# Fitting a minibinder to translation initiation factor 5A

The surface this binder covers on translation initiation factor 5A from *Thermofilum pendens* is a patch of beta strands and adjoining loops, where greasy side chains lie among polar ones. The binder is a helical protein of 74 residues. Every structure and binding outcome here comes from a computer prediction, and none has been measured in the lab.

The target sequence: MSTRPEEAGNIKVGSFIVIDGEPCKVVEVEKSKTGKHGSAKARIVGIGFFDGGKRSIVVPTDARVEVPIIKKFTAQVVAFVGDNVQLMNLEDYSTFEIPMPQEEEIKSKLSEGVEVEVWEVMGRHKIMRVRA

The starting binder: GLSQEEIRRRAEEFLRFVVRLRSKGKISLQEVLDKFQRTVEFIRGSDLTPEEAEEEAREAARVLFEELAKANAQ

Predicted starting complex, target first:
Amino acid sequence: MSTRPEEAGNIKVGSFIVIDGEPCKVVEVEKSKTGKHGSAKARIVGIGFFDGGKRSIVVPTDARVEVPIIKKFTAQVVAFVGDNVQLMNLEDYSTFEIPMPQEEEIKSKLSEGVEVEVWEVMGRHKIMRVRA
Amino acid sequence: GLSQEEIRRRAEEFLRFVVRLRSKGKISLQEVLDKFQRTVEFIRGSDLTPEEAEEEAREAARVLFEELAKANAQ
Repeated sequence: MSTRPEEAGNIKVGSFIVIDGEPCKVVEVEKSKTGKHGSAKARIVGIGFFDGGKRSIVVPTDARVEVPIIKKFTAQVVAFVGDNVQLMNLEDYSTFEIPMPQEEEIKSKLSEGVEVEVWEVMGRHKIMRVRA
Repeated sequence: GLSQEEIRRRAEEFLRFVVRLRSKGKISLQEVLDKFQRTVEFIRGSDLTPEEAEEEAREAARVLFEELAKANAQ
């Protein structure tokens, strides 16, 4: 299970929502009520967690949207393989590869054997920080 | 069944051997990782309590990374 349903009206800035199949961190929520007939609408703007792309949707506040389930764990760098980093999840000892992070603060601190915090979102992984 | 001390000794000896084979170019890094997975399975399939098994799995991981670091420094 990689997502859960949620009412659009409950989505807040700083939380996560799936837009066009991409997990996005919400940066703006505008709610409005249209007319006397008036189902309320929410315009939700997010930044793609993996791709950084800006996305938005407009939906009724009572509509169901998908919220990604975020798994967080510590991993250790096993090796650098081409343009990828191979990591071992220290909770279950599985291994996985991700593209080399582009954030200079992360990239400059990566070496074999360092521990990192990883978020797994909808089956994809991102290094969030290097542990001291 | 084997004691916790004997399981630790066997796991460490095996992992040191596996990393030595890697450093000699006899096996790939992926083969090292596969053999590490089998070591974790051995630990978890033993007569150890779940808490003891997790302690030994963490220690096995520590040994693996220590040995890989030593091999890379040579």

Initially, the binder's second helix sets Leu29 and Leu33 against target Val78, and Phe36 against target Met88. Binder Phe36, Gln37, Val40 and Arg44 gather around target Tyr93, as does Ala57 from the third helix. Farther along, binder Phe65 covers target Gln76, Val78 and Met88, and binder Asn72 hydrogen-bonds to target Glu112.

## The third helix and the strands

What happens if we change alanine 57 to leucine and phenylalanine 65 to methionine in the binder? The mutant is predicted to bind better and becomes the best design so far. Leu57 meets target Tyr93 with a larger side chain, while flexible Met65 keeps target Gln76 and Val78 but gives up Met88.

Elsewhere, binder Leu29 and Leu33 leave target Val78, and binder Val40 leaves target Tyr93. In exchange, binder Leu33 finds target Gln86, and binder Arg44 hydrogen-bonds to the backbone of target Asp92. The helices may be settling more snugly, though neither swap can be credited alone.

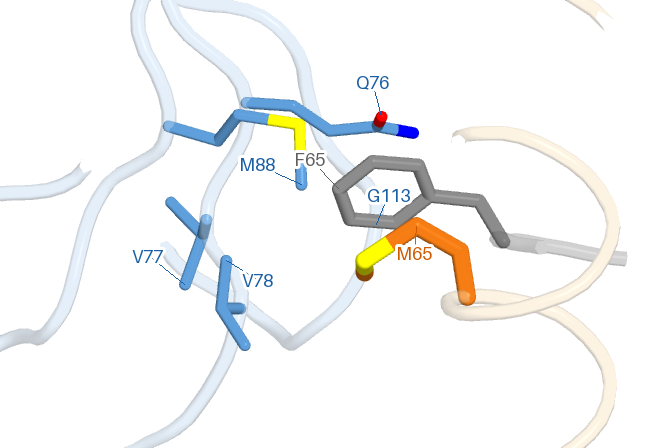
Phenylalanine 65 to methionine, with the old side chain gray, the new one orange, and target Gln76, Val78, Met88 and their neighbours blue. Only one of the repeated predictions is pictured each time, with dashes for its possible hydrogen bonds; the text counts only contacts that most of the models share.

How about methionine 65 to glutamate with asparagine 72 to alanine? This pair is predicted to weaken binding greatly and is dropped. Glu65 fails to hold target Gln76 and Val78, Ala72 loses the hydrogen bond to target Glu112, and the binder sits differently. A charge is probably a poor partner for valine's hydrocarbon surface, but either loss could matter.

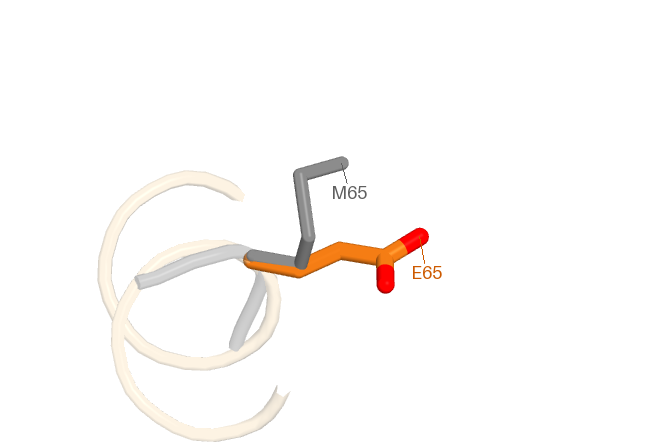
Methionine 65 to glutamate, with the previous binder superimposed on the new placement.

## The helices around target Tyr93

What comes of changing glutamine 37 to methionine and arginine 58 to lysine? The mutant underperforms badly in silico, so neither swap stays. In the best design so far, binder Gln37 hydrogen-bonds to the backbone of target Tyr93, a residue that binder Arg58 only grazes. The mutant cannot be placed reliably on the target. Methionine lacks glutamine's hydrogen-bonding amide, which may be part of the trouble.

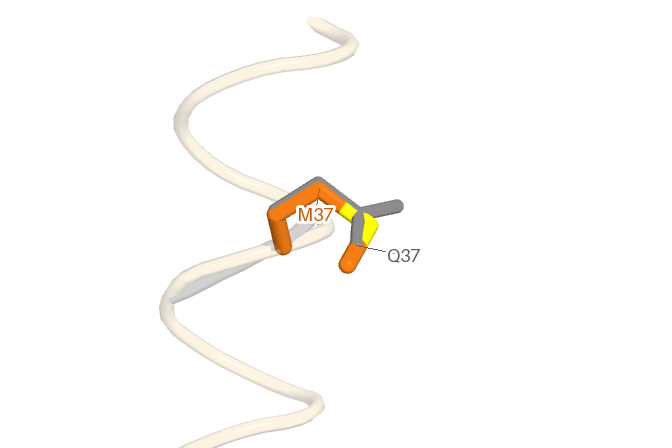
Glutamine 37 to methionine, with the earlier binder overlaid on the mutant.

And valine 18 to alanine, leucine 33 to glycine and leucine 57 to isoleucine? Together they are expected to hurt a great deal and are discarded. Position 18, in the first helix, has no lasting target contact either way. Binder Leu33 rests against target Gln86 and Thr95, and binder Leu57 against target Tyr93, but their replacements hold nothing steadily and the binder shifts. Glycine removes a side chain and tends to loosen helices, so it is a plausible contributor.

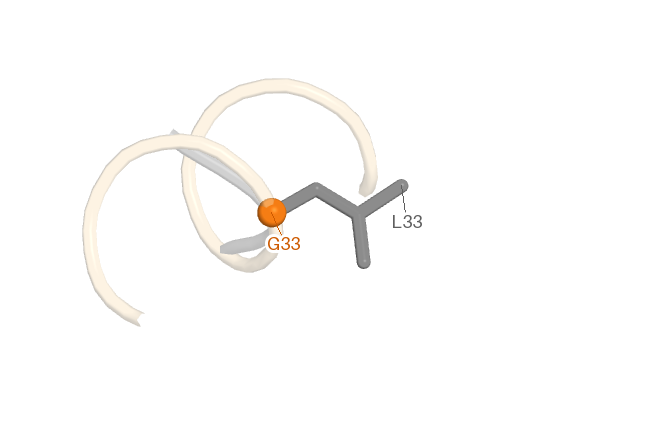
Leucine 33 to glycine, with the old binder aligned to the new placement.

What if leucine 57 to isoleucine comes with arginine 58 to lysine instead? This version is predicted to bind worse and is set aside. Ile57 still lies against target Tyr93, and Lys58 brushes it as arginine does. However, the hydrogen bonds from binder Arg44 to the target Asp92 backbone and from binder Glu54 to target Tyr93 disappear. Isoleucine branches closer to the backbone than leucine, which might nudge these partners out of line.

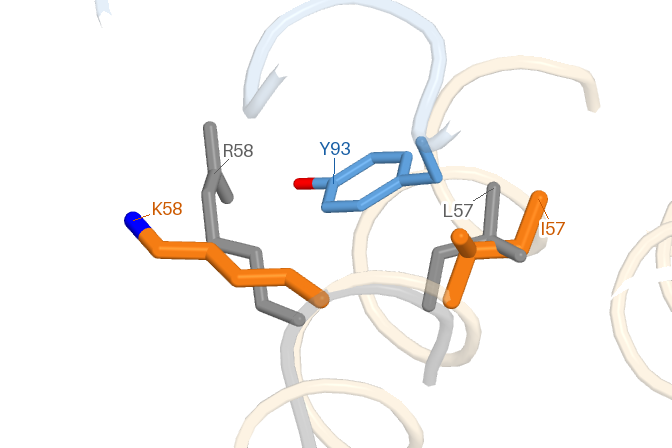
Leucine 57 to isoleucine and arginine 58 to lysine beside target Tyr93.

## On and off the contact face

How does the binder respond to arginine 22 to tyrosine, arginine 38 to glutamate and alanine 53 to lysine? The trio is predicted to be slightly helpful and is carried forward. These positions lie in the first, second and third helices respectively, and none engages the target consistently before or after. The contacts do not explain the gain.

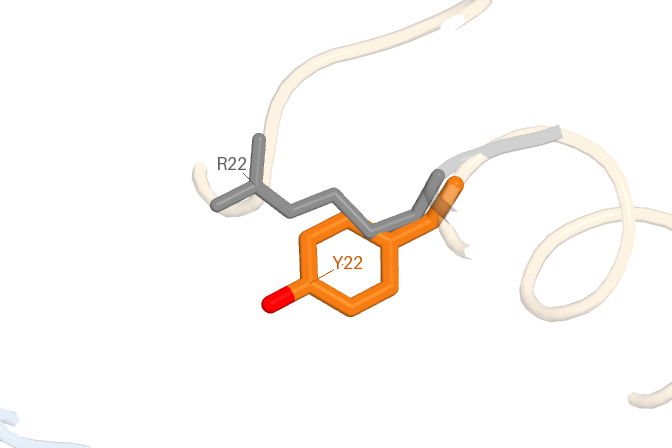
Arginine 22 to tyrosine on the binder.

On this new background, what do glutamine 37 to methionine and arginine 58 to lysine do? They are again predicted to be harmful, though less severely, and are left behind. Met37 leans on target Ser94 in place of glutamine's hydrogen bond to the Tyr93 backbone, while position 58 keeps its faint touch on that tyrosine. The new contact seems a poor trade for the bond.

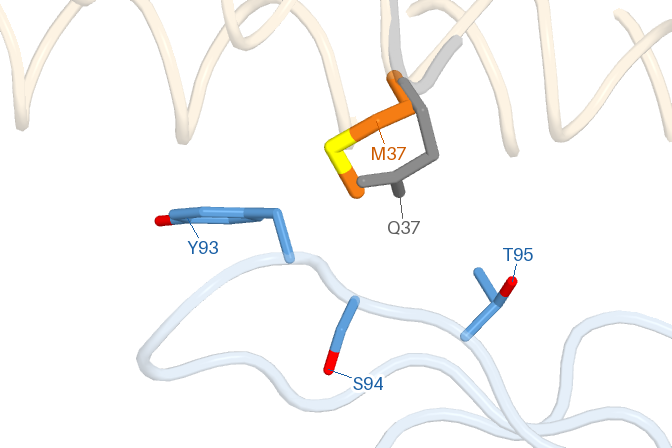
Glutamine 37 to methionine near target Tyr93, Ser94 and Thr95.

Where do phenylalanine 17 to glutamate and threonine 39 to alanine lead? The mutant narrowly outperforms the best design so far in silico and takes its place. Neither position 17, in the first helix, nor 39, in the second, holds the target in either version. Alanine generally suits helices better than threonine, but the contacts themselves offer no explanation.

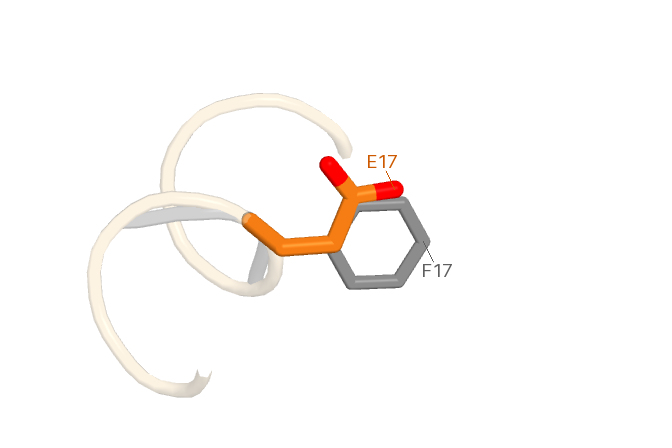
Phenylalanine 17 to glutamate on the binder.

## Across the patch from target Val78 to Tyr93

What is the effect of glutamate 54 to methionine plus methionine 65 to histidine? Binding is predicted to weaken sharply, and both swaps are rejected. Binder Glu54, in the third helix, lies against target Tyr93 and hydrogen-bonds to it, while binder Met65 covers target Gln76 and Val78. The mutant has no dependable placement. Losing the carboxylate and bringing a polar ring to a partly greasy site could both contribute.

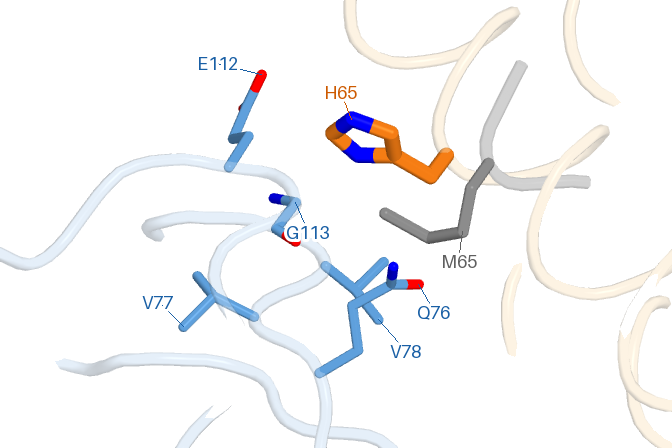
Methionine 65 to histidine, with target Gln76, Val77, Val78, Glu112 and Gly113.

How do leucine 29 to glutamate and glutamate 54 to phenylalanine fare? They are predicted to be very harmful and go no further. Binder Leu29 only skims target Ala79 and Val81, whereas binder Glu54 makes a hydrogen bond to target Tyr93 that phenylalanine cannot reproduce. That loss is a reasonable suspect, but the mutant's position is too uncertain to tell.

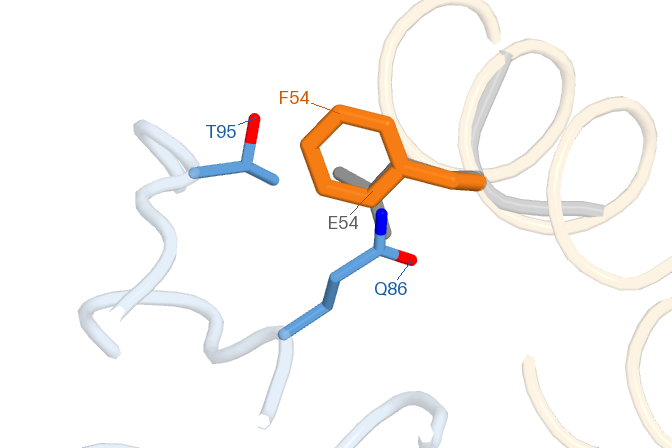
Glutamate 54 to phenylalanine near target Gln86 and Thr95, with the previous binder overlaid on the new placement.

What about glutamine 37 to arginine, leucine 57 to isoleucine and methionine 65 to phenylalanine? The combination is predicted to bind far worse and is not kept. It alters the binder's partners for the backbone and side chain of target Tyr93, and for target Gln76 and Val78, and no convincing arrangement emerges. Phe65 does reach the target in the starting design, so its return alone may not explain this.

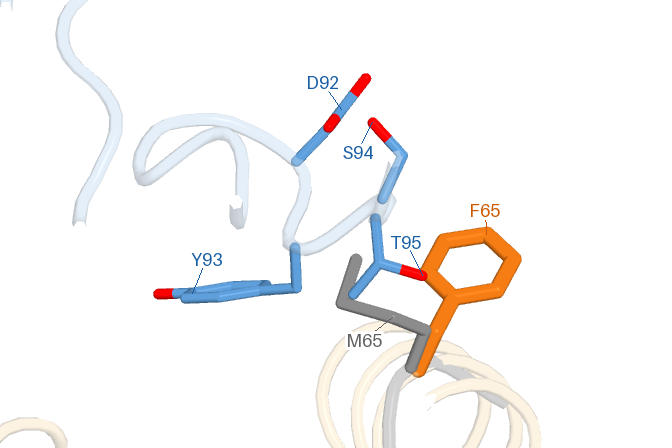
Methionine 65 to phenylalanine by target Asp92, Tyr93, Ser94 and Thr95, with the old binder superimposed on the mutant.

What follows from glutamine 37 to tryptophan and methionine 65 to serine? These swaps are expected to hurt severely, leaving the best design so far unchanged. Where the mutant sits is unclear. Tryptophan may be too bulky to mimic glutamine's bond to the target Tyr93 backbone, and serine is probably too short and polar to cover target Gln76 and Val78.

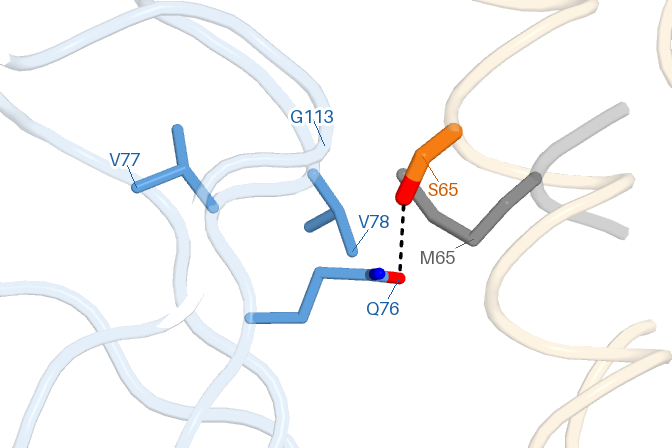
Methionine 65 to serine alongside target Gln76, Val77, Val78 and Gly113.

How does the third helix take glutamate 54 to isoleucine, alanine 61 to valine and methionine 65 to threonine? This mutant underperforms by a wide margin in silico and is dropped. Beforehand, binder Ala61 nestles against target Met88 and Tyr93, between binder Glu54 at the tyrosine and binder Met65 at target Gln76 and Val78. Afterwards, no placement is trustworthy. All the replacements branch near the backbone, which may strain the helix, and valine could crowd alanine's niche.

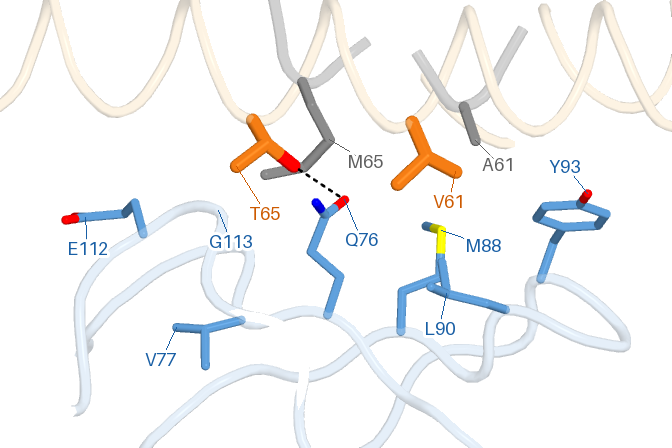
Methionine 65 to threonine and alanine 61 to valine, with target residues including Gln76, Met88 and Tyr93.

## The target backbone at Tyr93 and Ser94

What if glutamine 37 to methionine is paired with glutamate 59 to arginine? The pair is predicted to weaken binding and is not adopted. Position 59, in the third helix, has no stable target partner in either form. Met37 only brushes target Tyr93 and Ser94, without the backbone hydrogen bond. Binder Met65 gains contact with target Met88, apparently too little to compensate.

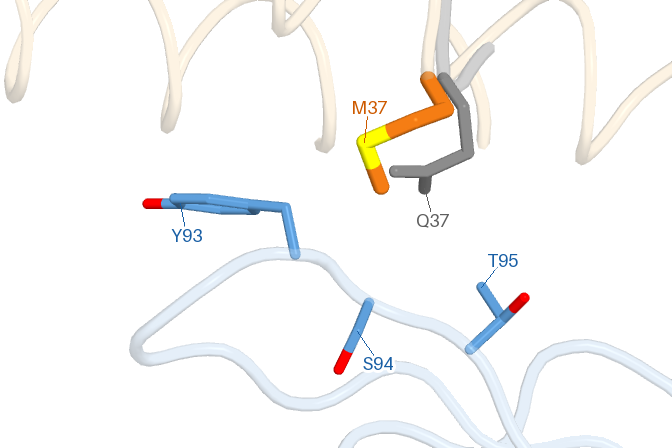
Glutamine 37 to methionine, shown with target Tyr93, Ser94 and Thr95.

And glutamine 37 to methionine with leucine 57 to isoleucine? The mutant is predicted to bind much worse and is discarded. Both new side chains touch target Tyr93, and binder Met65 picks up target Glu112. Yet the hydrogen bonds from binder Gln37, Arg44 and Glu54 are gone, and binder Ala61 parts from target Met88. Simply surrounding the tyrosine with greasy groups appears insufficient.

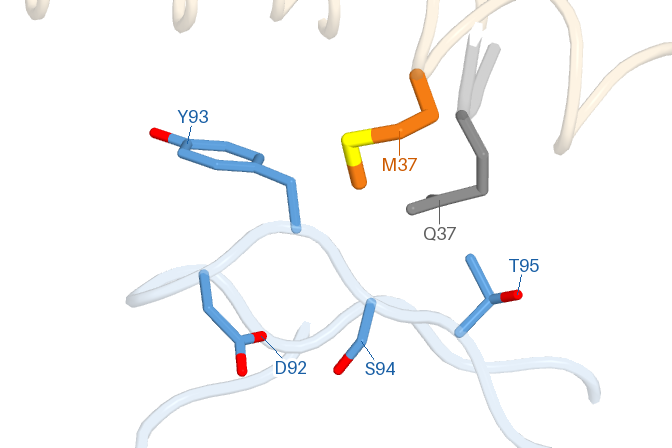
Glutamine 37 to methionine next to target Asp92, Tyr93, Ser94 and Thr95.

## The whole interface

The best design overall carries alanine 57 to leucine and phenylalanine 65 to methionine at the interface. Away from it are arginine 22 to tyrosine, arginine 38 to glutamate, alanine 53 to lysine, phenylalanine 17 to glutamate and threonine 39 to alanine. It is predicted to bind far better than the start, with a confidently modelled interface.

Its sequence: GLSQEEIRRRAEEFLREVVRLYSKGKISLQEVLDKFQEAVEFIRGSDLTPEEKEEELREAARVLMEELAKANAQ

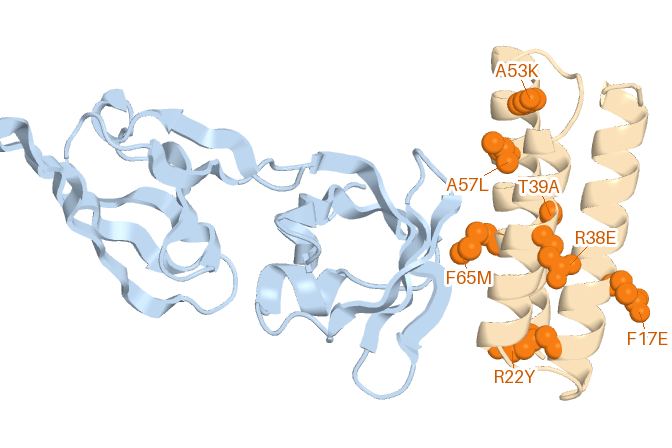
The final complex, with the target pale blue, the binder pale orange and side chains that differ from the start as orange spheres.

The predictions favor a binder that meets target Tyr93 with both nonpolar and polar groups. Binder Phe36, Leu57 and small Ala61 supply the nonpolar surface, with Phe36 and Ala61 also covering target Met88. Binder Glu54 hydrogen-bonds to the tyrosine, Gln37 to its backbone, and Arg44 to the backbone of target Asp92. On the flanks, the predictions favor leucine at binder position 33, against target Gln86 and Thr95, and flexible, greasy methionine at 65, against target Gln76 and Val78.

They disfavor mutants that replace binder Gln37, make position 54 hydrophobic, or put glycine at 33, isoleucine at 57, valine at 61 or a polar side chain at 65. Because every swap comes with others, the recurring patterns at 37, 54, 57 and 65 are the firmest guides to what to avoid.